# Mutating a nanobody against PTS fructose transporter subunit IIA

The target is bacterial PTS fructose transporter subunit IIA: MKIVDLLSPAAIVPNLQATNKKAALEELADAIVGVEKDLDRQEVIGVLQERERLGSTGIGEGVAIPHGKLKDIDKLLISFGRSDSGVEFDSMDGKPARLFFLLLAPEESVGVHLKTLARISKLLKNSAVRRRLLDAPNGEEIYRVIGEEEEKL

The starting nanobody, numbered sequentially rather than by an antibody scheme: QVQLVESGGGSVQAGGSLRLSCAASGQTSSILSMGWFRQAPGKEREGVAALLLEPGVAYYADSVKGRFTVSLDNAKNTVYLQMNSLKPEDTALYYCAAARGTPKRPLRPEGYDYWGQGTQVTVSA

Folding the sequences together gives this model.
Amino acid sequence: MKIVDLLSPAAIVPNLQATNKKAALEELADAIVGVEKDLDRQEVIGVLQERERLGSTGIGEGVAIPHGKLKDIDKLLISFGRSDSGVEFDSMDGKPARLFFLLLAPEESVGVHLKTLARISKLLKNSAVRRRLLDAPNGEEIYRVIGEEEEKL
Amino acid sequence: QVQLVESGGGSVQAGGSLRLSCAASGQTSSILSMGWFRQAPGKEREGVAALLLEPGVAYYADSVKGRFTVSLDNAKNTVYLQMNSLKPEDTALYYCAAARGTPKRPLRPEGYDYWGQGTQVTVSA
């Protein structure tokens, strides 16, 4: 399943205002709650924070992939965020995170969310892809770049 | 309550390949990270490779990059270490390790909760 089939353009935050982990998770969660009307904002933030307590989802090289499982959804939900200034996210390499994919999975999901997480991490492993995303002028172009680059996976 | 059992060690000539396996059993659903460490006689245990199971990101020591690959067979609860282009300096006792979280430093042993008994790899010139 392609990332762009799961990602609403309306859930892209091209200019994250957050400077820390808590604020970034809230901003990304708000983007998903904005497109998925049946979500409880506090429950979404809660599952993301619980996952972060087991160790940061900032994987280094400016990338973070926050994720969690929710009881009351029946499909994967994704948002994307970009920060020009960077977010203090306690990443593996000690550097700020600038590109974010947030993923919410049904609590009973098996394998599908793992494949999607792996696809996202493989996409963002490519430094040229990261540069294209950082240089994109707006959310529409971010969406186009994601779709184009994942075809090459 | 996680048990880790390594296998696949042995003797090989330089330039050869080996594939190590680490079978996990018990409460494996709580494991988020797995790693391979090694210890040569008279040396400290060092991280070789680590795998964050979600999102499937691997980290490698500089000395093995391009030669070793870590992977997971989720259906068998088994992590593999494919070792290619082996060198005599790769000779060591290789340990599998697992963590309930994401270690801040994946190639350092301090973040790992469970350890296997080790499997010997010997690479002759």

All structures and binding effects here are computed, and none has been measured.

## P55L

The predicted effect of P55L on binding is favorable. In CDR2, proline packs against target I59, I65, L117 and S121. Leucine keeps I65, L117 and the backbone hydrogen bond to S121, while its binder neighbor E54 gains a salt bridge to target R51 and both hydrogen bonding and packing with H67. Removing proline's constraint may let the loop settle better while keeping a nonpolar side chain on this hydrophobic patch. This variant becomes the parent.

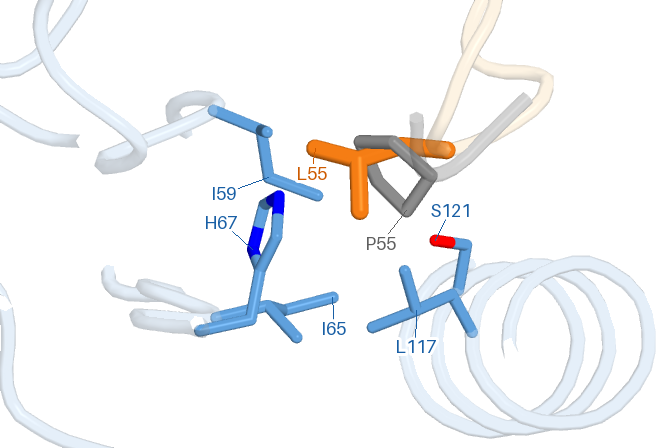
P55L near target I59, I65, H67, L117 and S121, with the old side chain gray, the new one orange and target residues blue. Throughout, dashed lines are the polar contacts of just the one model drawn; some don't hold up in repeat predictions, and the text doesn't count them.

## T102V+K104R

Seemingly, T102V+K104R has a lower predicted affinity than the parent. Both sites are in CDR3. Valine preserves the backbone hydrogen bond with target L54 and the packing on G55 and M92, but lacks threonine's hydroxyl and loses the hydrogen bonds to the backbone of target G55 and S56. Arginine keeps lysine's salt bridge to target D90. The missing hydroxyl is the likelier cause, though the pair doesn't isolate it.

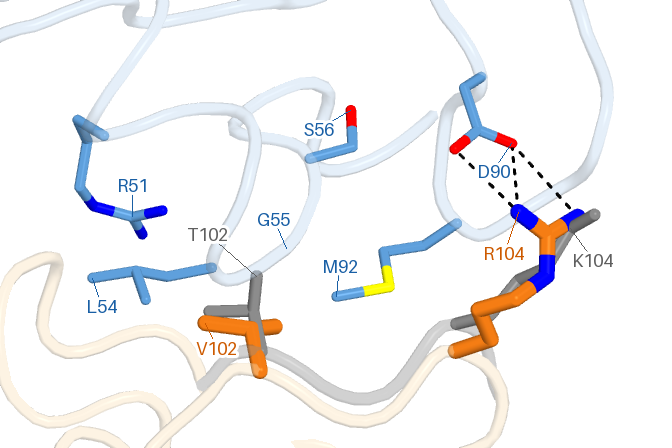
T102V+K104R beside target R51, L54, G55, S56, D90 and M92.

## T102I

The computed binding verdict on T102I is much worse. The parent's threonine hydrogen-bonds to the target backbone where a helix gives way to a loop, and with isoleucine the nanobody has no reliable docked position. This mutation stands alone, so the loss belongs to position 102. I infer that the site favors a small side chain with a hydroxyl.

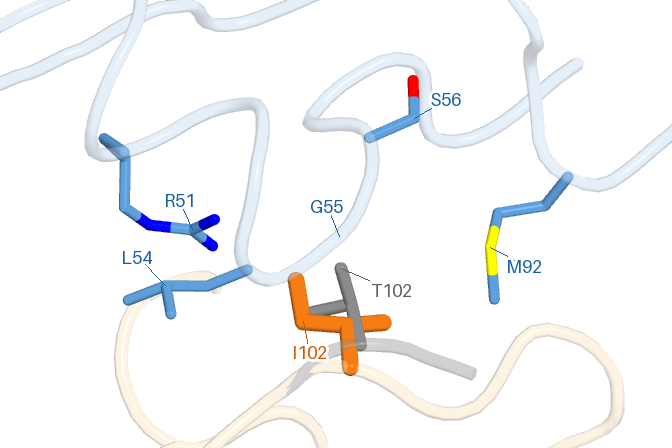
T102I with target R51, L54, G55, S56 and M92.

## R105N+P106L

R105N+P106L has a favorable effect on predicted binding. In CDR3, neither arginine nor asparagine at 105 holds a lasting target contact, and leucine at 106 packs against target M92 as proline does. Binder T102 even loses its hydrogen bond to the backbone of target G55. Leucine is a reasonable partner for methionine, but the contacts don't explain the gain. Both mutations go into the parent.

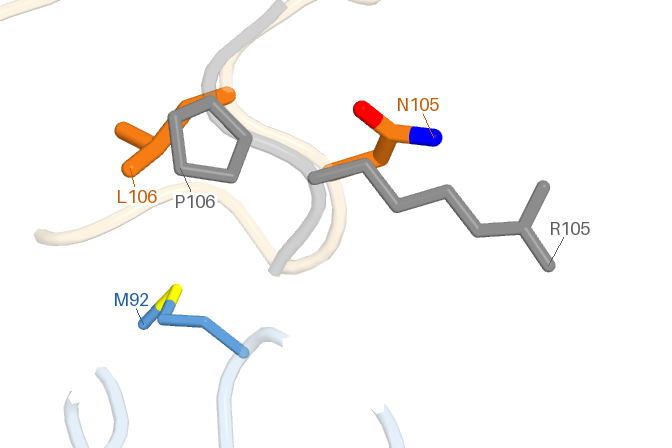
R105N+P106L next to target M92.

## L52I+L55E

The modelled affinity of L52I+L55E appears far lower than the parent's. In CDR2, L52 only grazes target I59, and isoleucine makes no persistent contact. Glutamate at 55 retains the backbone hydrogen bond to target S121 but gives up leucine's packing on I65 and L117. A carboxylate is a poor match for those nonpolar side chains, which probably accounts for much of the drop, although L52I may contribute.

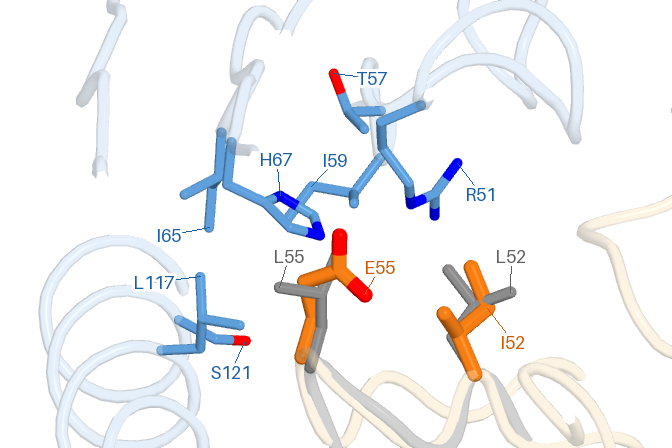
L52I+L55E among target residues including I59, I65, L117 and S121.

## E54L+G101V

For E54L+G101V, the verdict is that predicted binding worsens sharply. No dependable complex emerges, so there are no new contacts to read. The parent's E54 pairs with target R51, hydrogen-bonds to H67 and packs on H67 and L114; leucine can supply neither polar interaction. Valine also adds bulk in CDR3, where G101 just brushes target L54. Either change could be responsible.

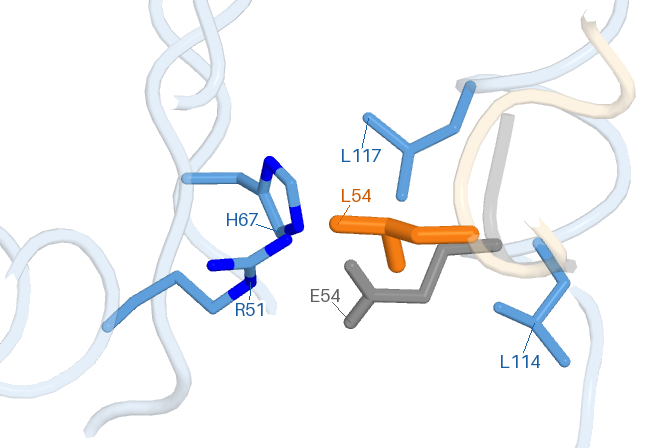
E54L near target R51, H67, L114 and L117, with the variant overlaid on the parent's pose.

## L55I+T102D

The computed effect of L55I+T102D is strongly detrimental, and the nanobody finds no convincing placement. Isoleucine moves the branch point closer to the backbone than in the leucine that packs on target I65 and L117. Aspartate replaces a threonine that, in this parent, hydrogen-bonds to target R51 and lies against G55 and M92. A negative charge near arginine sounds attractive, but this pair offers no support for the idea, and its effects can't be separated.

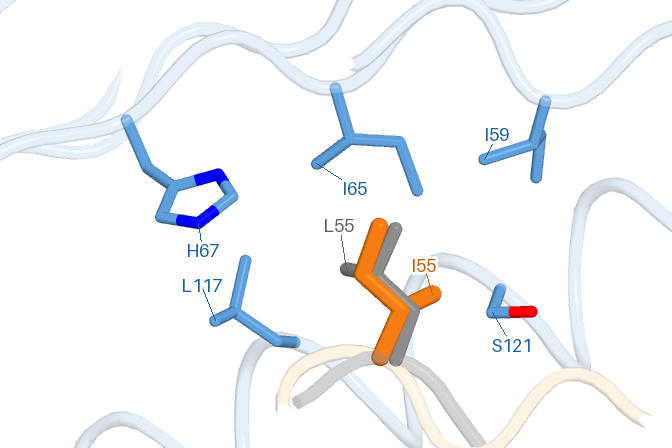
L55I beside target I59, I65, H67, L117 and S121.

## Y59F+G101L

Y59F+G101L seems to bind less tightly than the parent in the prediction. Phenylalanine at CDR2 position 59 still packs on target M92, but loses tyrosine's hydrogen bond to the backbone of target I59. Leucine at 101 packs on target L54, which glycine hardly reaches, and binder L52 picks up M92. The extra packing may not repay the lost hydrogen bond, or leucine may be awkward in the loop.

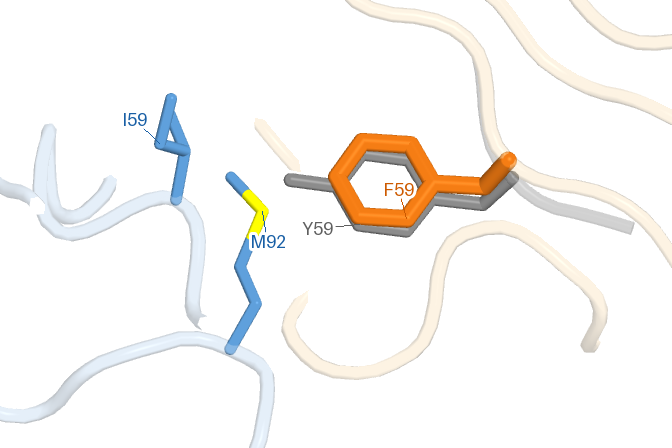
Y59F with target I59 and M92.

## L55K+T102E

The predicted verdict for L55K+T102E is much weaker binding, with no trustworthy docked structure. Lysine brings a charge to the position that covers nonpolar target I65 and L117. Glutamate puts a longer, charged side chain where threonine sits against target G55 and M92 and hydrogen-bonds to R51. Both look like poor fits, but neither can be blamed alone.

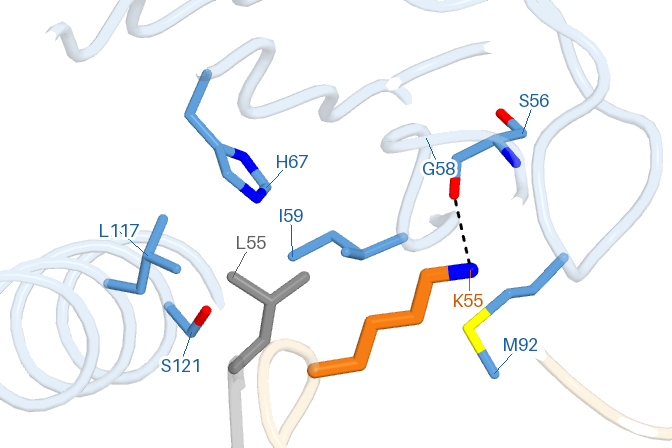
L55K among target residues including I59, H67, L117 and S121.

## L55F+K104Y

The modelled effect of L55F+K104Y on binding is detrimental. Phenylalanine keeps target I65 and L117 and spreads onto T57, I59 and H67, but the backbone hydrogen bond to S121 disappears, as does binder E54's packing on H67. Tyrosine at 104 trades the salt bridge to target D90 for glancing contact with D90 and M92. Broader packing apparently fails to cover these losses.

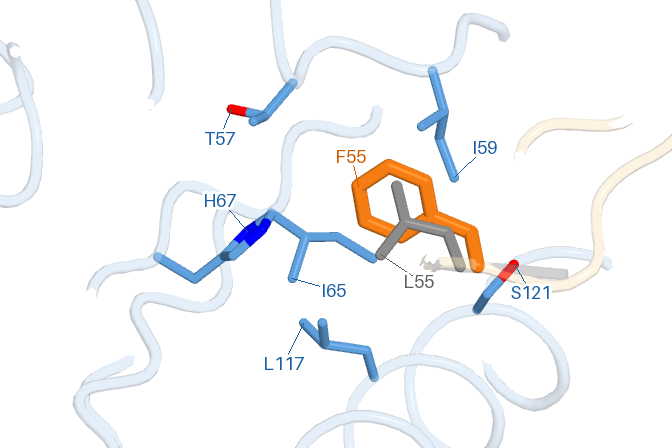
L55F against target T57, I59, I65, H67, L117 and S121.

## L52V+Y59K

Compared with the parent, L52V+Y59K has a far lower expected affinity. Position 52 remains marginal, grazing target M92 instead of I59. Lysine at 59 holds no stable contact, losing both tyrosine's hydrogen bond to the target I59 backbone and its packing on M92. Binder T102 and L106 lose M92 too, which suggests that the tyrosine ring helps organize a cluster around this methionine, though L52V could play a part.

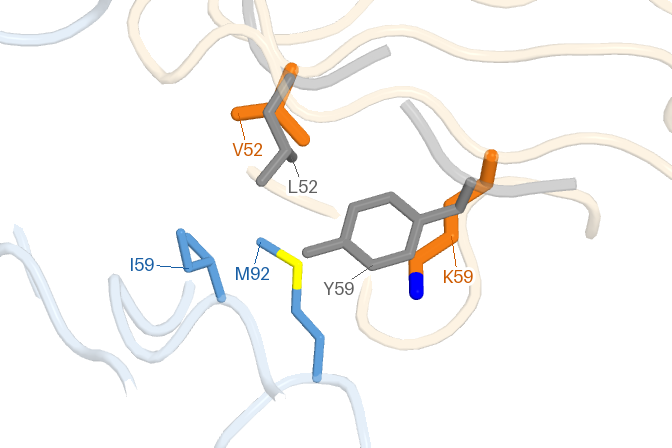
L52V+Y59K near target I59 and M92.

## L52F+T102L

The verdict on L52F+T102L is a large fall in predicted binding. Phenylalanine at 52 goes from leucine's faint touch on target I59 to packing on T57, I59 and M92. Leucine at 102 keeps the backbone hydrogen bond with target L54 and the packing on G55 and M92, but loses the hydrogen bond to R51. That fits a preference for threonine here, although crowding by the new ring is also possible.

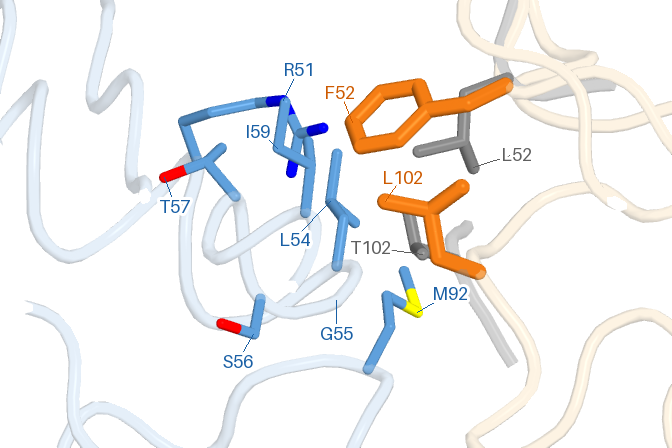
L52F+T102L with target R51, L54, G55, T57, I59 and M92.

## G56L+G101T

G56L+G101T affects computed binding favorably. In CDR2, G56 has no consistent target contact, whereas leucine packs against target A118, on the helix that also carries L117 and S121. Threonine at 101 only skims target L54, just like glycine. The added hydrophobic contact is the visible explanation, but replacing either glycine might also stiffen its loop. Both mutations are carried forward.

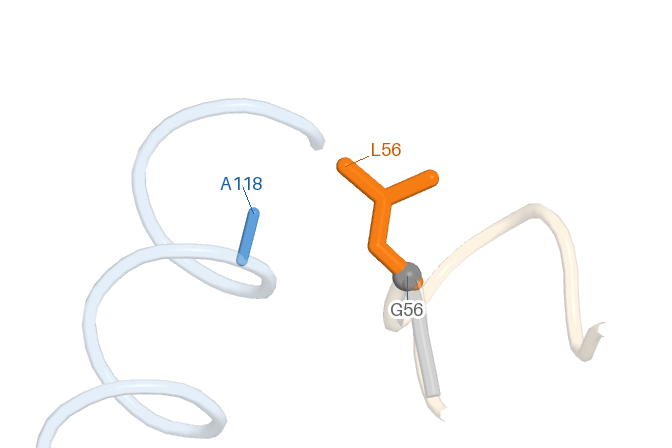
G56L beside target A118.

## L32I+E54D

The predicted affinity of L32I+E54D looks lower than the parent's. In CDR1, isoleucine packs on target L54 as leucine does. Aspartate at 54 keeps the salt bridge to target R51 and the hydrogen bond to H67, but this shorter side chain no longer packs on H67 or L114. Binder L55 and L56 pick up those residues, respectively, without rescuing the variant. Glutamate's length may matter along with its charge, though L32I isn't ruled out.

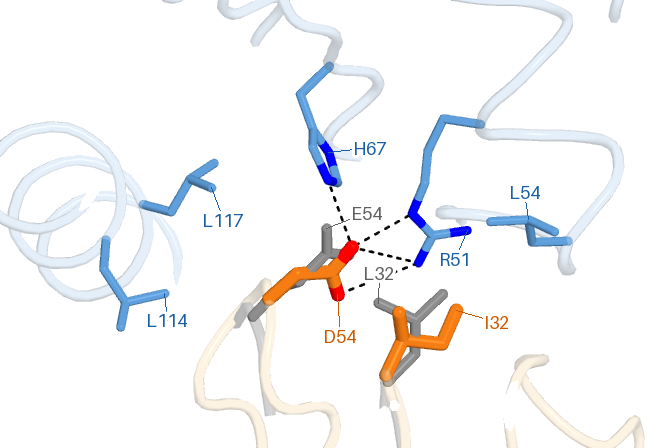
L32I+E54D near target R51, L54, H67, L114 and L117.

## E54P+T101A

With E54P+T101A, the modelled verdict is worse binding. Proline packs on target L117 but gives up glutamate's contacts with R51, H67 and L114. Binder L32, L55 and N74 respectively move onto those residues, offering only packing. Alanine at 101 grazes target L54 as threonine does. The lost salt bridge and hydrogen bond are the more plausible cause.

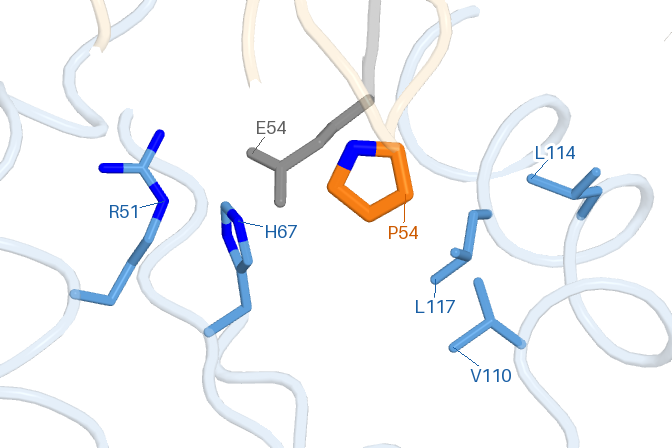
E54P with target R51, H67, V110, L114 and L117.

## What the predictions favor

The best design overall is P55L+G56L+G101T+R105N+P106L, with a confidently modelled interface and much better predicted binding than the starting nanobody.

Its sequence is: QVQLVESGGGSVQAGGSLRLSCAASGQTSSILSMGWFRQAPGKEREGVAALLLELLVAYYADSVKGRFTVSLDNAKNTVYLQMNSLKPEDTALYYCAAARTTPKNLLRPEGYDYWGQGTQVTVSA

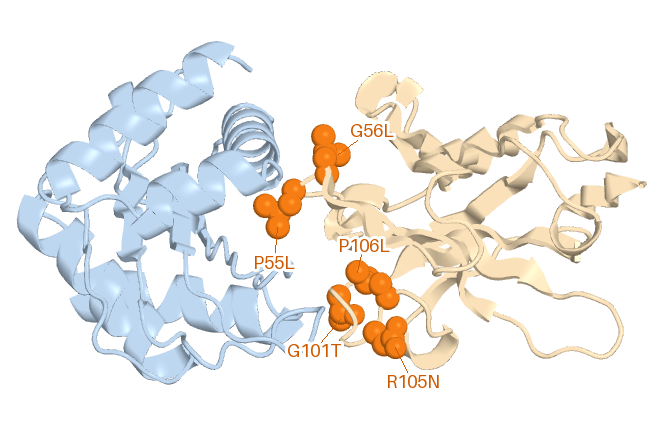
The final complex, with the target pale blue, the binder pale orange and side chains that differ from the start as orange spheres.

In CDR2, the predictions favor glutamate at 54, which reaches target R51 and H67 while packing on L114. Next to it they favor leucines, with 55 on target I65 and L117, its backbone bonded to S121, and 56 on A118. Binder V57 covers target I59, and Y59 supplies both a hydroxyl for that residue's backbone and a ring for M92.

In CDR3, they favor a small, hydroxyl-bearing threonine at 102 against target R51, L54 and G55, a positive side chain at 104 for D90, and a nonpolar one at 106 for M92. CDR1 adds L32 against target L54. Binder T101 and N105 contribute little direct contact, and their individual value is unknown.

The changes to avoid are replacing T102, shortening E54 or removing its charge, putting a charge at 55, and giving up the Y59 hydroxyl or the K104 salt bridge. Only P55L and T102I are tested alone, so most of this is inferred from pairs. Across those pairs, extra hydrophobic packing fares poorly whenever it comes at the cost of an existing hydrogen bond or salt bridge made by the mutated residues.